# A minibinder against a Marseillevirus WD repeat protein

The target is a WD repeat protein from Marseillevirus.

Target sequence: MAYCVSVNADESCVLFGLEKGFKVYDVKTQKLLLWRDVGPVTAVRILSKSNILAFVGFDKRKLTFWNDETKKRSAEIAFPKTITQFLFGRNKMIVSTDEKTYLYDLETLKLLGGYETTQNPHGSISVNDDRSQHVFAFPGMKQGYVHIIKNGISSFVKAHEGVLRFLSLNREGNLLATCSEKGTAVRVFDTVSGERVANFRRGKTETKINHISWSKDSKFLCVSSERGTSHVFRINKAPRTSSLSGILPDPLSDYANSESSWCLARYLHPKGISIISDSSLKHFSVDGYVAECIVPESGGEALFLEQRKL

Starting binder: GLDEKVEELGRRVRRESGYPITYDILRRYIRMRAEEMDADEIASSLARNLRLKDPSLKELLREVVRRVHRRLFG

The two are predicted to dock like this:
């Protein structure tokens, strides 16, 4: 059983951290791309489909870069606290510790900025995958607030009352999906205006959200949870008019106006992540299995197709 | 032949239910269910899961499932 399962920025690769190294698979073909024994790997990411990877071993304060062309460790960055999450964007990197988030330029490995945050025990951070638009999202100084940096300009959004659990920017970086530790609501914000463009109801029962996947065209959002379900939501970017919210923005109003999922996939491994692409939902789990479901064009229940070992 | 029938099935199922059914999807679904179901049971199960209502489409599905099952298992 792997220590972790993760994806690269455009979700073209899925990665497994293992006691004896890491594996990288192509998501579409499910072919093994890389397998290296670098010792224990508890977190790993790959830059696009390149030869550049970064991983964390048992020393959770050290981020190690691996160059797979030379088969050598190429750099290390040591942090004063435990790394809770790190992600690559197109040419940027974001790294979190519990109360601080660091932004890096990947071409130079220079620190672009360090930001104090409220507690971030889940490593709720995001960076988009675009060469010209550079967007970062991470917790603000107050619980439930997201600090957004778009092309060097800061803004803030109040996304939830509780502790943030997962943040996910779409590729363009113009939309941000959020959830809290409750995992009952998923919200989407415009990263320029800060306006909430969607408020989704995942479910009544609280759960840990494992992953939020954007379709490439940003029309769909897939949310994976430890309840073994993945909920697919359809994104409608219709402009918000003031009269549409004739009901006051309070918790009861938000619940009444929330949207349920467009498609639901069930009976998935609880320690996995779902990726949505075309009409397919692929769920990769720490036991090394992939489950594939067919997403109907009309929405509704996903058709379970098969499950196999990678 | 079978290829033409699978293409016809795919078009009609997509139109009626929205599911993009292909030969590869049929083969994988049939293989997974075959340990517990015969070909006719598999076809009935799939028709229910796809929410098909048109009797002629259900019969086409049954025919195609039988032929794919035969190709897979002899």
């Amino acid at each position: 059983m792997a220590y972790c399962v993760s994806v690269n920025a455009d979700e073209s690769c899925v990665l497994f951290g293992l006691e004896k190294g890491f594996k990288v698979y192509d998501v579409k073909t499910q072919k093994l791309l890389l397998w290296r024994d670098v010792g224990p790997v508890t977190a790993v990411r790959i830059l696009s489909k390149s030869n550049i990877l970064a991983f964390v071993g048992f020393d959770k304060r050290k981020l190690t870069f691996w160059n797979d062309e030379t088969k050598k460790r190429s750099a290390e960055i040591a942090f004063p606290k435990t790394i809770t999450q790190f992600l690559f964007g197109r040419n940027k990197m974001i790294v979190s510790t519990d109360e601080k988030t660091y932004l890096y330029d990947l071409e130079t490995l220079k620190l672009l900025g360090g930001y104090e945050t409220t507690q971030n025990p889940h490593g709720s951070i995001s960076v988009n995958d675009d060469r010209s638009q550079h967007v970062f999202a991470f917790p603000g100084m107050k619980q439930g607030y997201v600090h957004i940096i778009k092309n060097g300009i800061s803004s803030f959004v109040k996304a939830h009352e509780g502790v943030l659990r997962f943040l996910s920017l779409n590729r363009e970086g113009n939309l941000l999906a959020t959830c809290s530790e409750k995992g009952t609501a998923v919200r989407v914000f415009d990263t320029v205006s800060g306006e909430r463009v969607a408020n989704f109801r995942r479910g009544k029962t609280e759960t840990k959200i494992n992953h939020i996947s954007w379709s490439k065209d940003s029309k769909f959002l897939c949310v994976s949870s430890e309840r073994g379900t993945s909920h697919v939501f359809r994104i409608n970017k219709a402009p918000r008019t003031s009269s549409l919210s004739g009901i006051l923005p309070d918790p009861l109003s938000d619940y009444a106006n929330s949207e349920s999922s467009w498609c639901l996939a069930r009976y998935l491994h609880p320690k996995g992540i779902s990726i949505i692409s075309d009409s397919s939902l692929k769920h990769f789990s720490v036991d090394g299995y992939v489950a594939e479901c067919i997403v109907p064009e009309s929405g509704g229940e996903a058709l379970f197709l098969e499950q196999r070992k990678l | 032949g079978l290829d033409e029938k699978v293409e016809e099935l795919g078009r009609r199922v997509r139109r009626e239910s929205g599911y993009p059914i292909t030969y590869d999807i049929l083969r994988r679904y049939i293989r997974m269910r075959a340990e517990e179901m015969d070909a006719d049971e598999i076809a009935s199960s799939l028709a229910r899961n796809l929410r098909l209502k048109d009797p002629s489409l259900k019969e086409l599905l049954r025919e195609v499932v039988r032929r794919v099952h035969r190709r897979l298992f002899g």

All structures and effects on binding described here are computed, and none has been measured.

## Helices 1 and 2

Round 1 puts phenylalanine in place of the binder's Tyr29, which only grazes target Leu303, Phe304 and Leu305 from helix 2. Computed binding goes up sharply, and this design becomes the template. Phe29 rests against both leucines, probably because a ring without a hydroxyl settles more easily on nonpolar side chains. The binder's Arg33 gains hydrogen bonds to the backbone of target Phe304 and Leu305, and its Asn49 reaches Leu303, while its Met32 leaves Phe304 and Leu305.

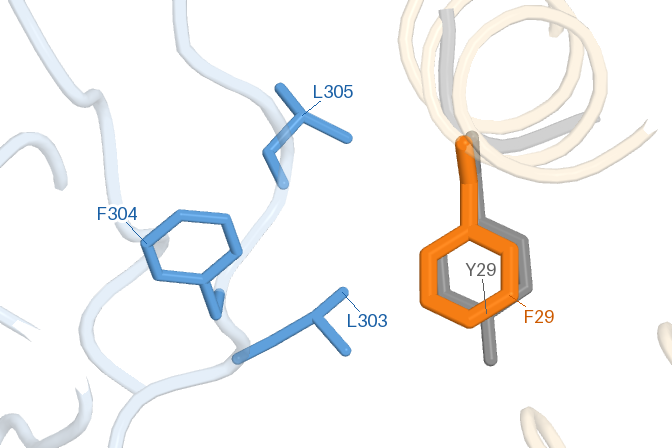
Phenylalanine (orange) in place of Tyr29 (gray), with target Leu303, Phe304 and Leu305 in blue. Here and below, any dashes link polar atoms that lie close in one sampled model; the description keeps to bonds found in a majority of the models.

Round 2 places glutamine at both Arg14 and Arg51 of the binder. Arg14, in helix 1, lies along target Glu297 in a salt bridge, while Arg51, in a loop, brushes target Gly300. Computed binding goes down, so the template stands. Gln14 keeps only a hydrogen bond to Glu297, and Gln51 skims target Glu301. Losing the charge pair is a plausible cause, though either mutation could contribute.

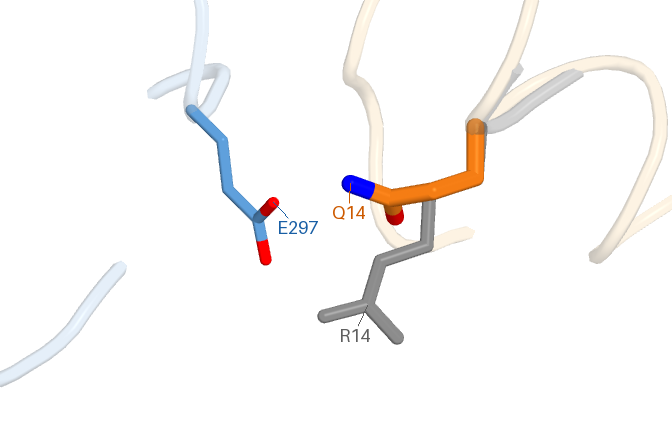
Glutamine in place of Arg14, beside target Glu297.

In round 3 the binder takes lysine in place of Arg15, which has no lasting target contact, and tyrosine in place of Phe29, which lies on the target's leucine pair. The result is a steep drop in computed binding, and the template stays. No reliable complex emerges. The returning hydroxyl is the natural suspect given round 1, but Lys15 may share the blame.

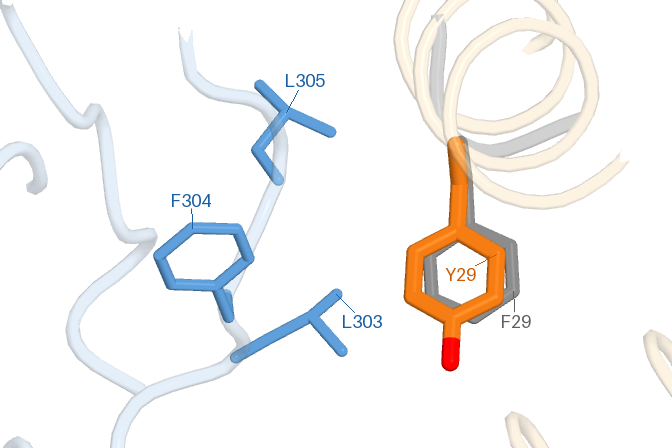
Tyrosine in place of Phe29, near target Leu303, Phe304 and Leu305.

Round 4 tries tryptophan in place of Arg14, the partner of target Glu297, and valine in place of Arg33, which bonds to the target backbone at Phe304 and Leu305. Computed binding falls far below that of the template, and the binder's position becomes uncertain. Tryptophan cannot form a salt bridge and valine's side chain cannot donate hydrogen bonds, so either loss might matter.

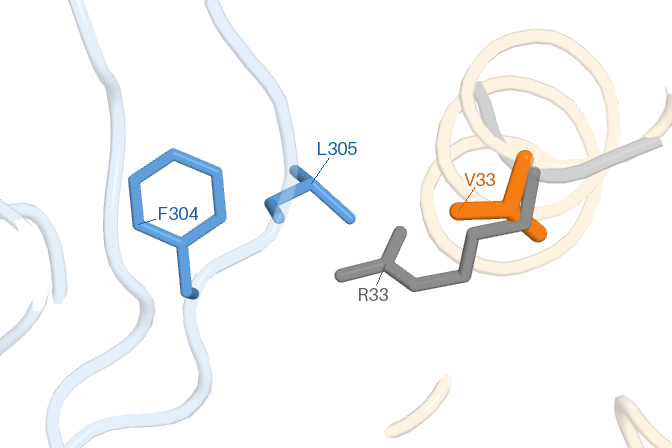
Valine in place of Arg33, overlaid on the template's pose beside target Phe304 and Leu305.

## The loop after helix 1 and its neighbours

Round 5 introduces phenylalanine in place of Tyr19 and alanine in place of Met32. The binder's Tyr19 sits on target Pro296 and Leu303 and hydrogen-bonds to the backbone of Glu301; its Met32, in helix 2, leans on target Glu306. Computed binding goes up, and both mutations enter the template. Phe19 gives up the hydrogen bond but adds target Ile294 to its contacts, while the binder's Arg51 now bonds to the Glu301 backbone. Ala32 has little contact. Fuller nonpolar packing may explain the gain, although neither mutation is tested alone.

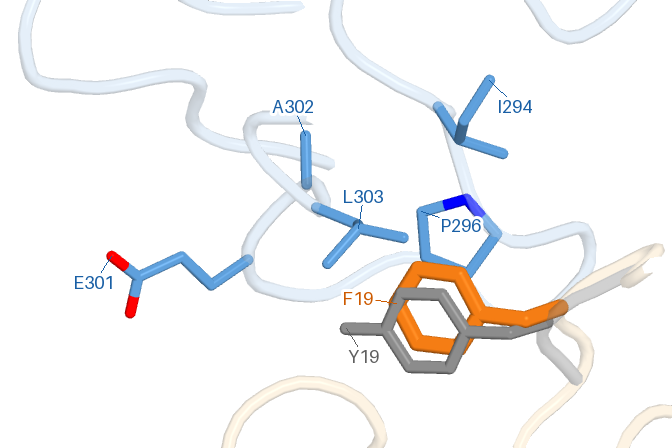
Phenylalanine in place of Tyr19, among target Ile294, Pro296, Glu301, Ala302 and Leu303.

Round 6 sets isoleucine in place of Arg14 and tyrosine in place of Arg28. Arg14 pairs with target Glu297; Arg28, in helix 2, forms salt bridges with target Glu292 and Glu306 and lies against Leu305. Down goes computed binding, by a wide margin, and the template is kept. The model offers no dependable placement, perhaps because these glutamates lose their positive partners.

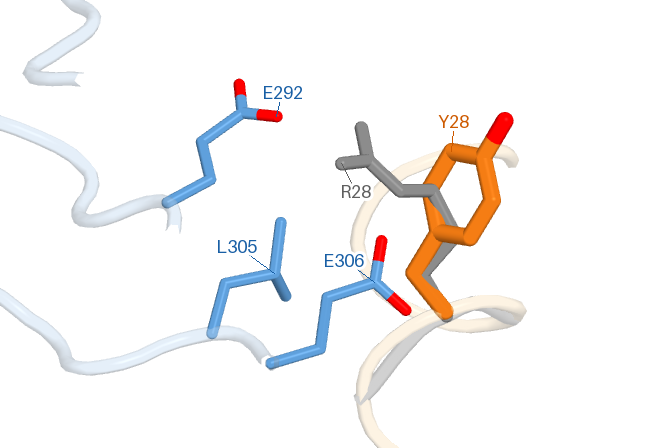
Tyrosine in place of Arg28, overlaid on the template's pose near target Glu292, Leu305 and Glu306.

The mutation in round 7 is threonine in place of Pro20, a binder loop residue resting on target Ile294. Computed binding drops heavily, and proline stays. Thr20 only brushes target Ile294 and Glu297, and the binder's Arg14 no longer lies snugly along Glu297. Proline probably supplies both a nonpolar surface and a stiff backbone that positions its neighbours.

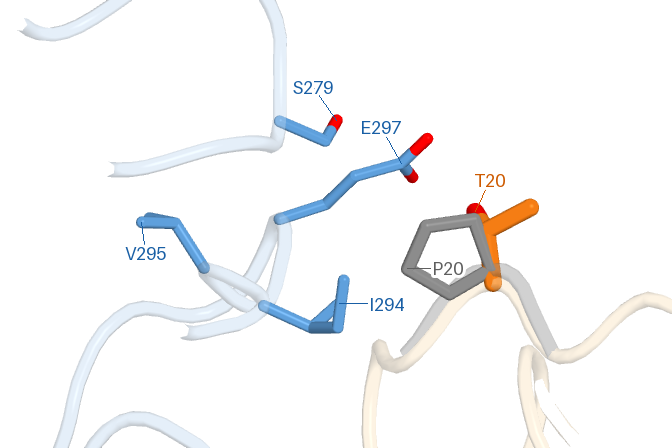
Threonine in place of Pro20, near target Ile294, Val295 and Glu297.

Round 8 combines tyrosine in place of Phe19, which covers target Ile294, Pro296 and Leu303, with leucine in place of Arg28, the partner of target Glu292 and Glu306. The pair sends computed binding sharply down and is discarded. No trustworthy arrangement is found. Earlier templates accommodate Tyr19, so the missing salt bridges seem the likelier cause.

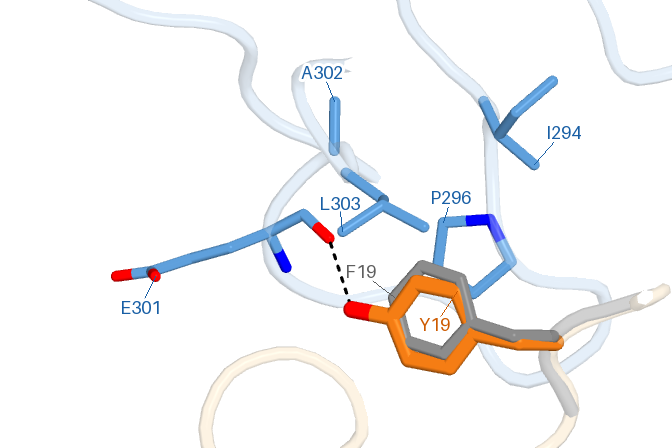
Tyrosine in place of Phe19, among target Ile294, Pro296, Glu301, Ala302 and Leu303.

Round 9 brings tyrosine in place of Arg33 and asparagine in place of Arg51. Both binder arginines bond to the target's backbone, the first at Phe304 and Leu305, the second at Glu301. Computed binding goes down greatly, leaving the template unchanged. The docking is unresolved; possibly neither replacement reaches backbone oxygens as a long, flexible arginine does.

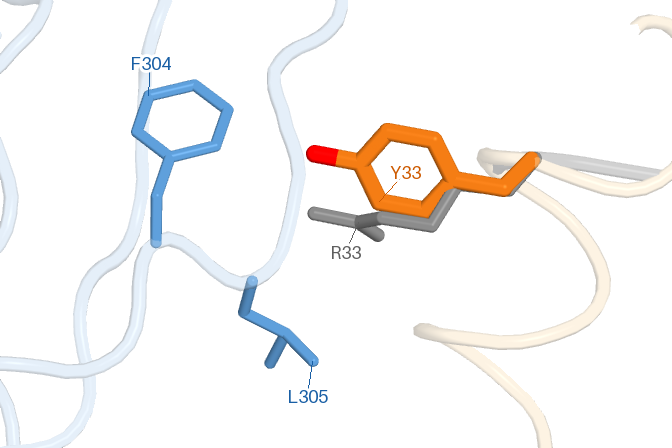
Tyrosine in place of Arg33, overlaid on the template's pose beside target Phe304 and Leu305.

Round 10 has tyrosine in place of Phe19 and valine in place of Phe29, the binder rings that meet target Leu303 and its nonpolar neighbours. A large fall in computed binding follows, and both phenylalanines remain. The complex cannot be modelled with confidence. Valine may be too short to cover the target's leucines, but its effect cannot be separated from the tyrosine's.

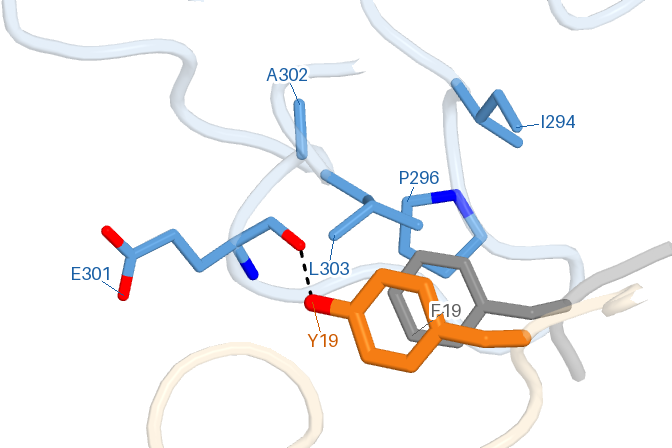
Tyrosine in place of Phe19, with target Ile294, Pro296, Glu301, Ala302 and Leu303.

Round 11 uses glutamine in place of Ser17, whose backbone bonds to target Ser298 from helix 1, and asparagine in place of Leu46, which meets target Leu303 from helix 3. Computed binding is much lower, so the template holds. No clear binding mode appears. Glutamine could keep a backbone bond, which casts more suspicion on the polar asparagine at a nonpolar contact.

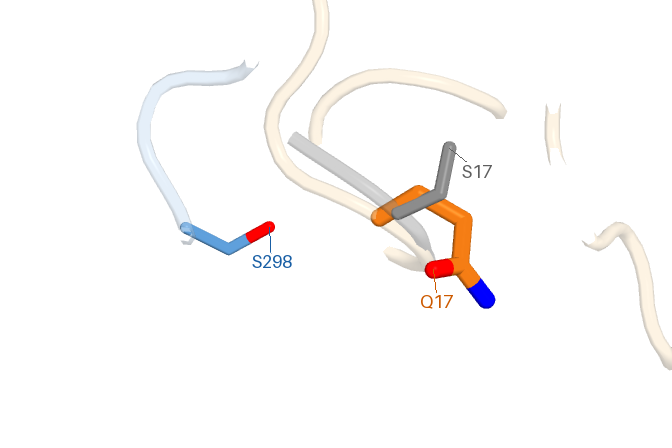
Glutamine in place of Ser17, overlaid on the template's pose beside target Ser298.

## Helix 2 and the loop beyond it

Round 12 puts serine in place of Glu35, a binder loop residue without persistent target contact. Computed binding goes up, and Ser35 joins the template. The serine also stays clear of the target, so contacts do not explain the gain. Removing a negative charge might help near an acidic site.

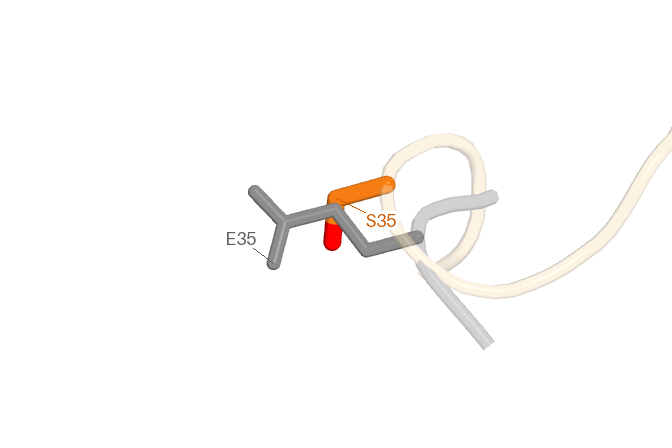
Serine in place of Glu35, with no target residue close enough to draw.

Round 13 tests glutamine in place of Arg28, which bridges target Glu292 and Glu306. Computed binding goes down steeply, and the arginine is retained. Gln28 hydrogen-bonds to both glutamates, but neutral bonds apparently cannot substitute for charge pairs. Elsewhere in the binder, Phe19 leaves target Ile294 and Arg51 loses its backbone bond, while Ile25 and Ala32 gain contact with target Leu305 and Glu306, respectively.

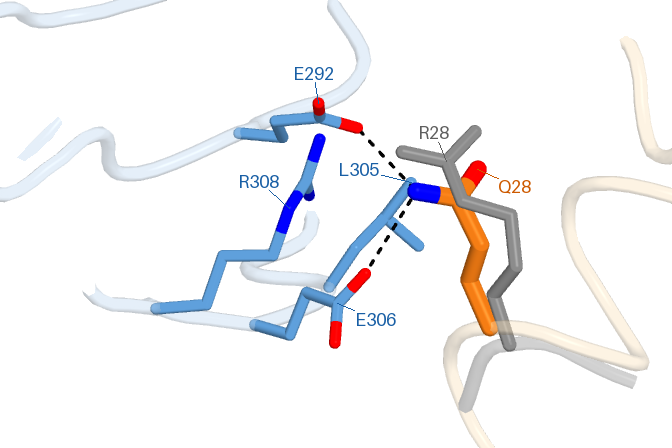
Glutamine in place of Arg28, near target Glu292, Leu305 and Glu306.

In round 14, isoleucine goes in place of Phe29, which spans target Leu303 and Leu305. The mutation lowers computed binding greatly and is not kept. Ile29 reaches only Leu305, and the binder's Asn49 also loses Leu303. Being nonpolar seems insufficient here without the reach of a ring.

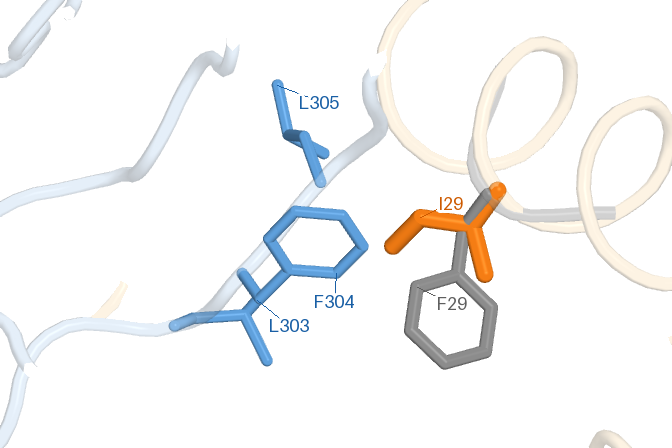
Isoleucine in place of Phe29, beside target Leu303, Phe304 and Leu305.

## Contacts along the target's Glu292–Glu306 stretch

Round 15 places aspartate at the binder's Ser17 and serine at its Gly18, whose backbones bond to target Ser298 and Glu297, respectively. Computed binding falls a long way, and the template is unchanged. Ser18 keeps its backbone bond and adds contacts with both target residues, yet Asp17 merely grazes target Pro296, and the binder's Arg51 loses its bond. An acid near Glu297 may be repelled, or the loop may need glycine's freedom to turn.

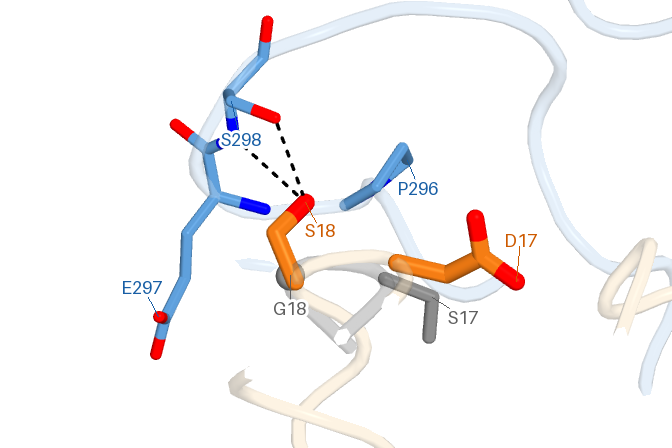
Aspartate in place of Ser17 and serine in place of Gly18, near target Pro296, Glu297 and Ser298.

Round 16 tries valine in place of Phe19, the ring over target Ile294, Pro296 and Leu303. Computed binding goes down, and phenylalanine stays. Val19 no longer reaches Leu303. The binder's Pro20 and Ile25 lose Ile294 and its Arg51 loses the Glu301 bond, though its Ala32 gains target Glu306. The larger ring probably helps seat the surrounding residues.

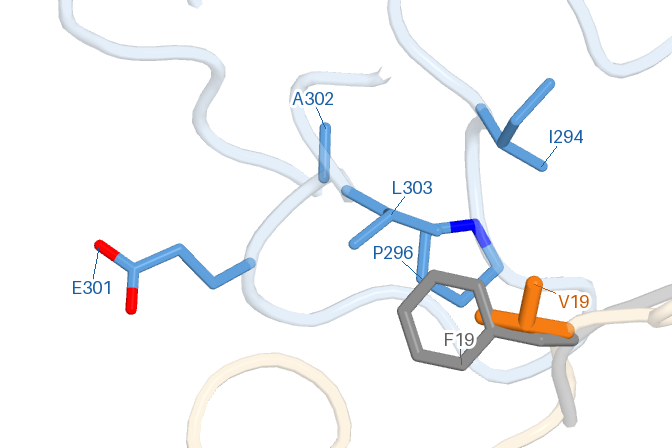
Valine in place of Phe19, among target Ile294, Pro296, Glu301, Ala302 and Leu303.

Round 17 pairs glutamate in place of Arg28, the partner of target Glu292 and Glu306, with valine in place of Leu46, which touches target Leu303. Computed binding plunges, and neither mutation is kept. The model cannot settle on a placement. Repulsion among glutamates is a likely cause, and the shorter valine may contribute.

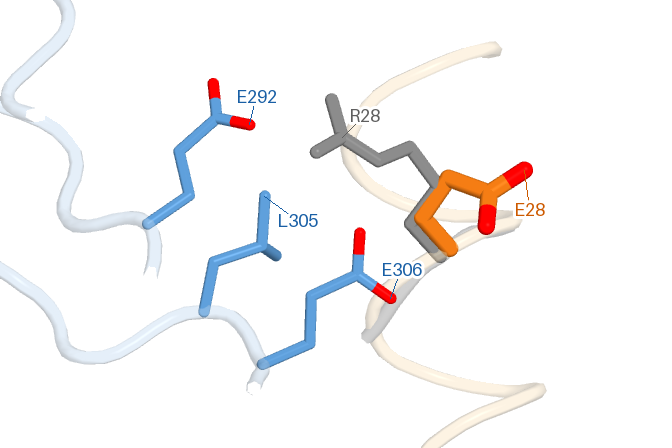
Glutamate in place of Arg28, overlaid on the template's pose near target Glu292, Leu305 and Glu306.

## The interface as a whole

The best design is the round 12 template, carrying Phe19, Phe29, Ala32 and Ser35. Its computed binding is far above that of the starting binder, and its interface is modelled with confidence.

Final binder: GLDEKVEELGRRVRRESGFPITYDILRRFIRARASEMDADEIASSLARNLRLKDPSLKELLREVVRRVHRRLFG

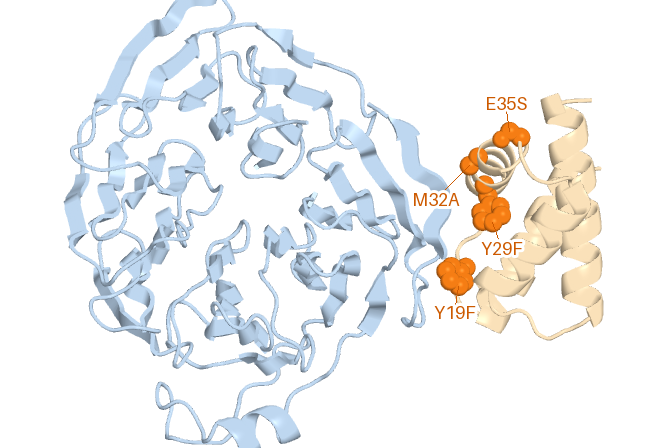
The final complex, with the target pale blue, the binder pale orange and the changed side chains as orange spheres.

The predictions favor nonpolar cover for target Ile294, Pro296, Leu303 and Leu305. In the binder, this means phenylalanine at 29 and 19 and proline at 20, supported by Ile25 and Leu46. Around that core they favor positive side chains, most clearly Arg28 between target Glu292 and Glu306. With less direct evidence, they also favor Arg14 at target Glu297 and Arg33 and Arg51 along the target's backbone. The binder's Ser17 and Gly18 supply backbone hydrogen bonds, and small residues are acceptable at 32 and 35.

The predictions argue against a hydroxyl on the ring at binder position 29, smaller branched residues at 19 or 29, threonine at 20 and loss of the charge at 28. New acids facing the target's glutamates also look unfavorable, although they appear only in combined mutations.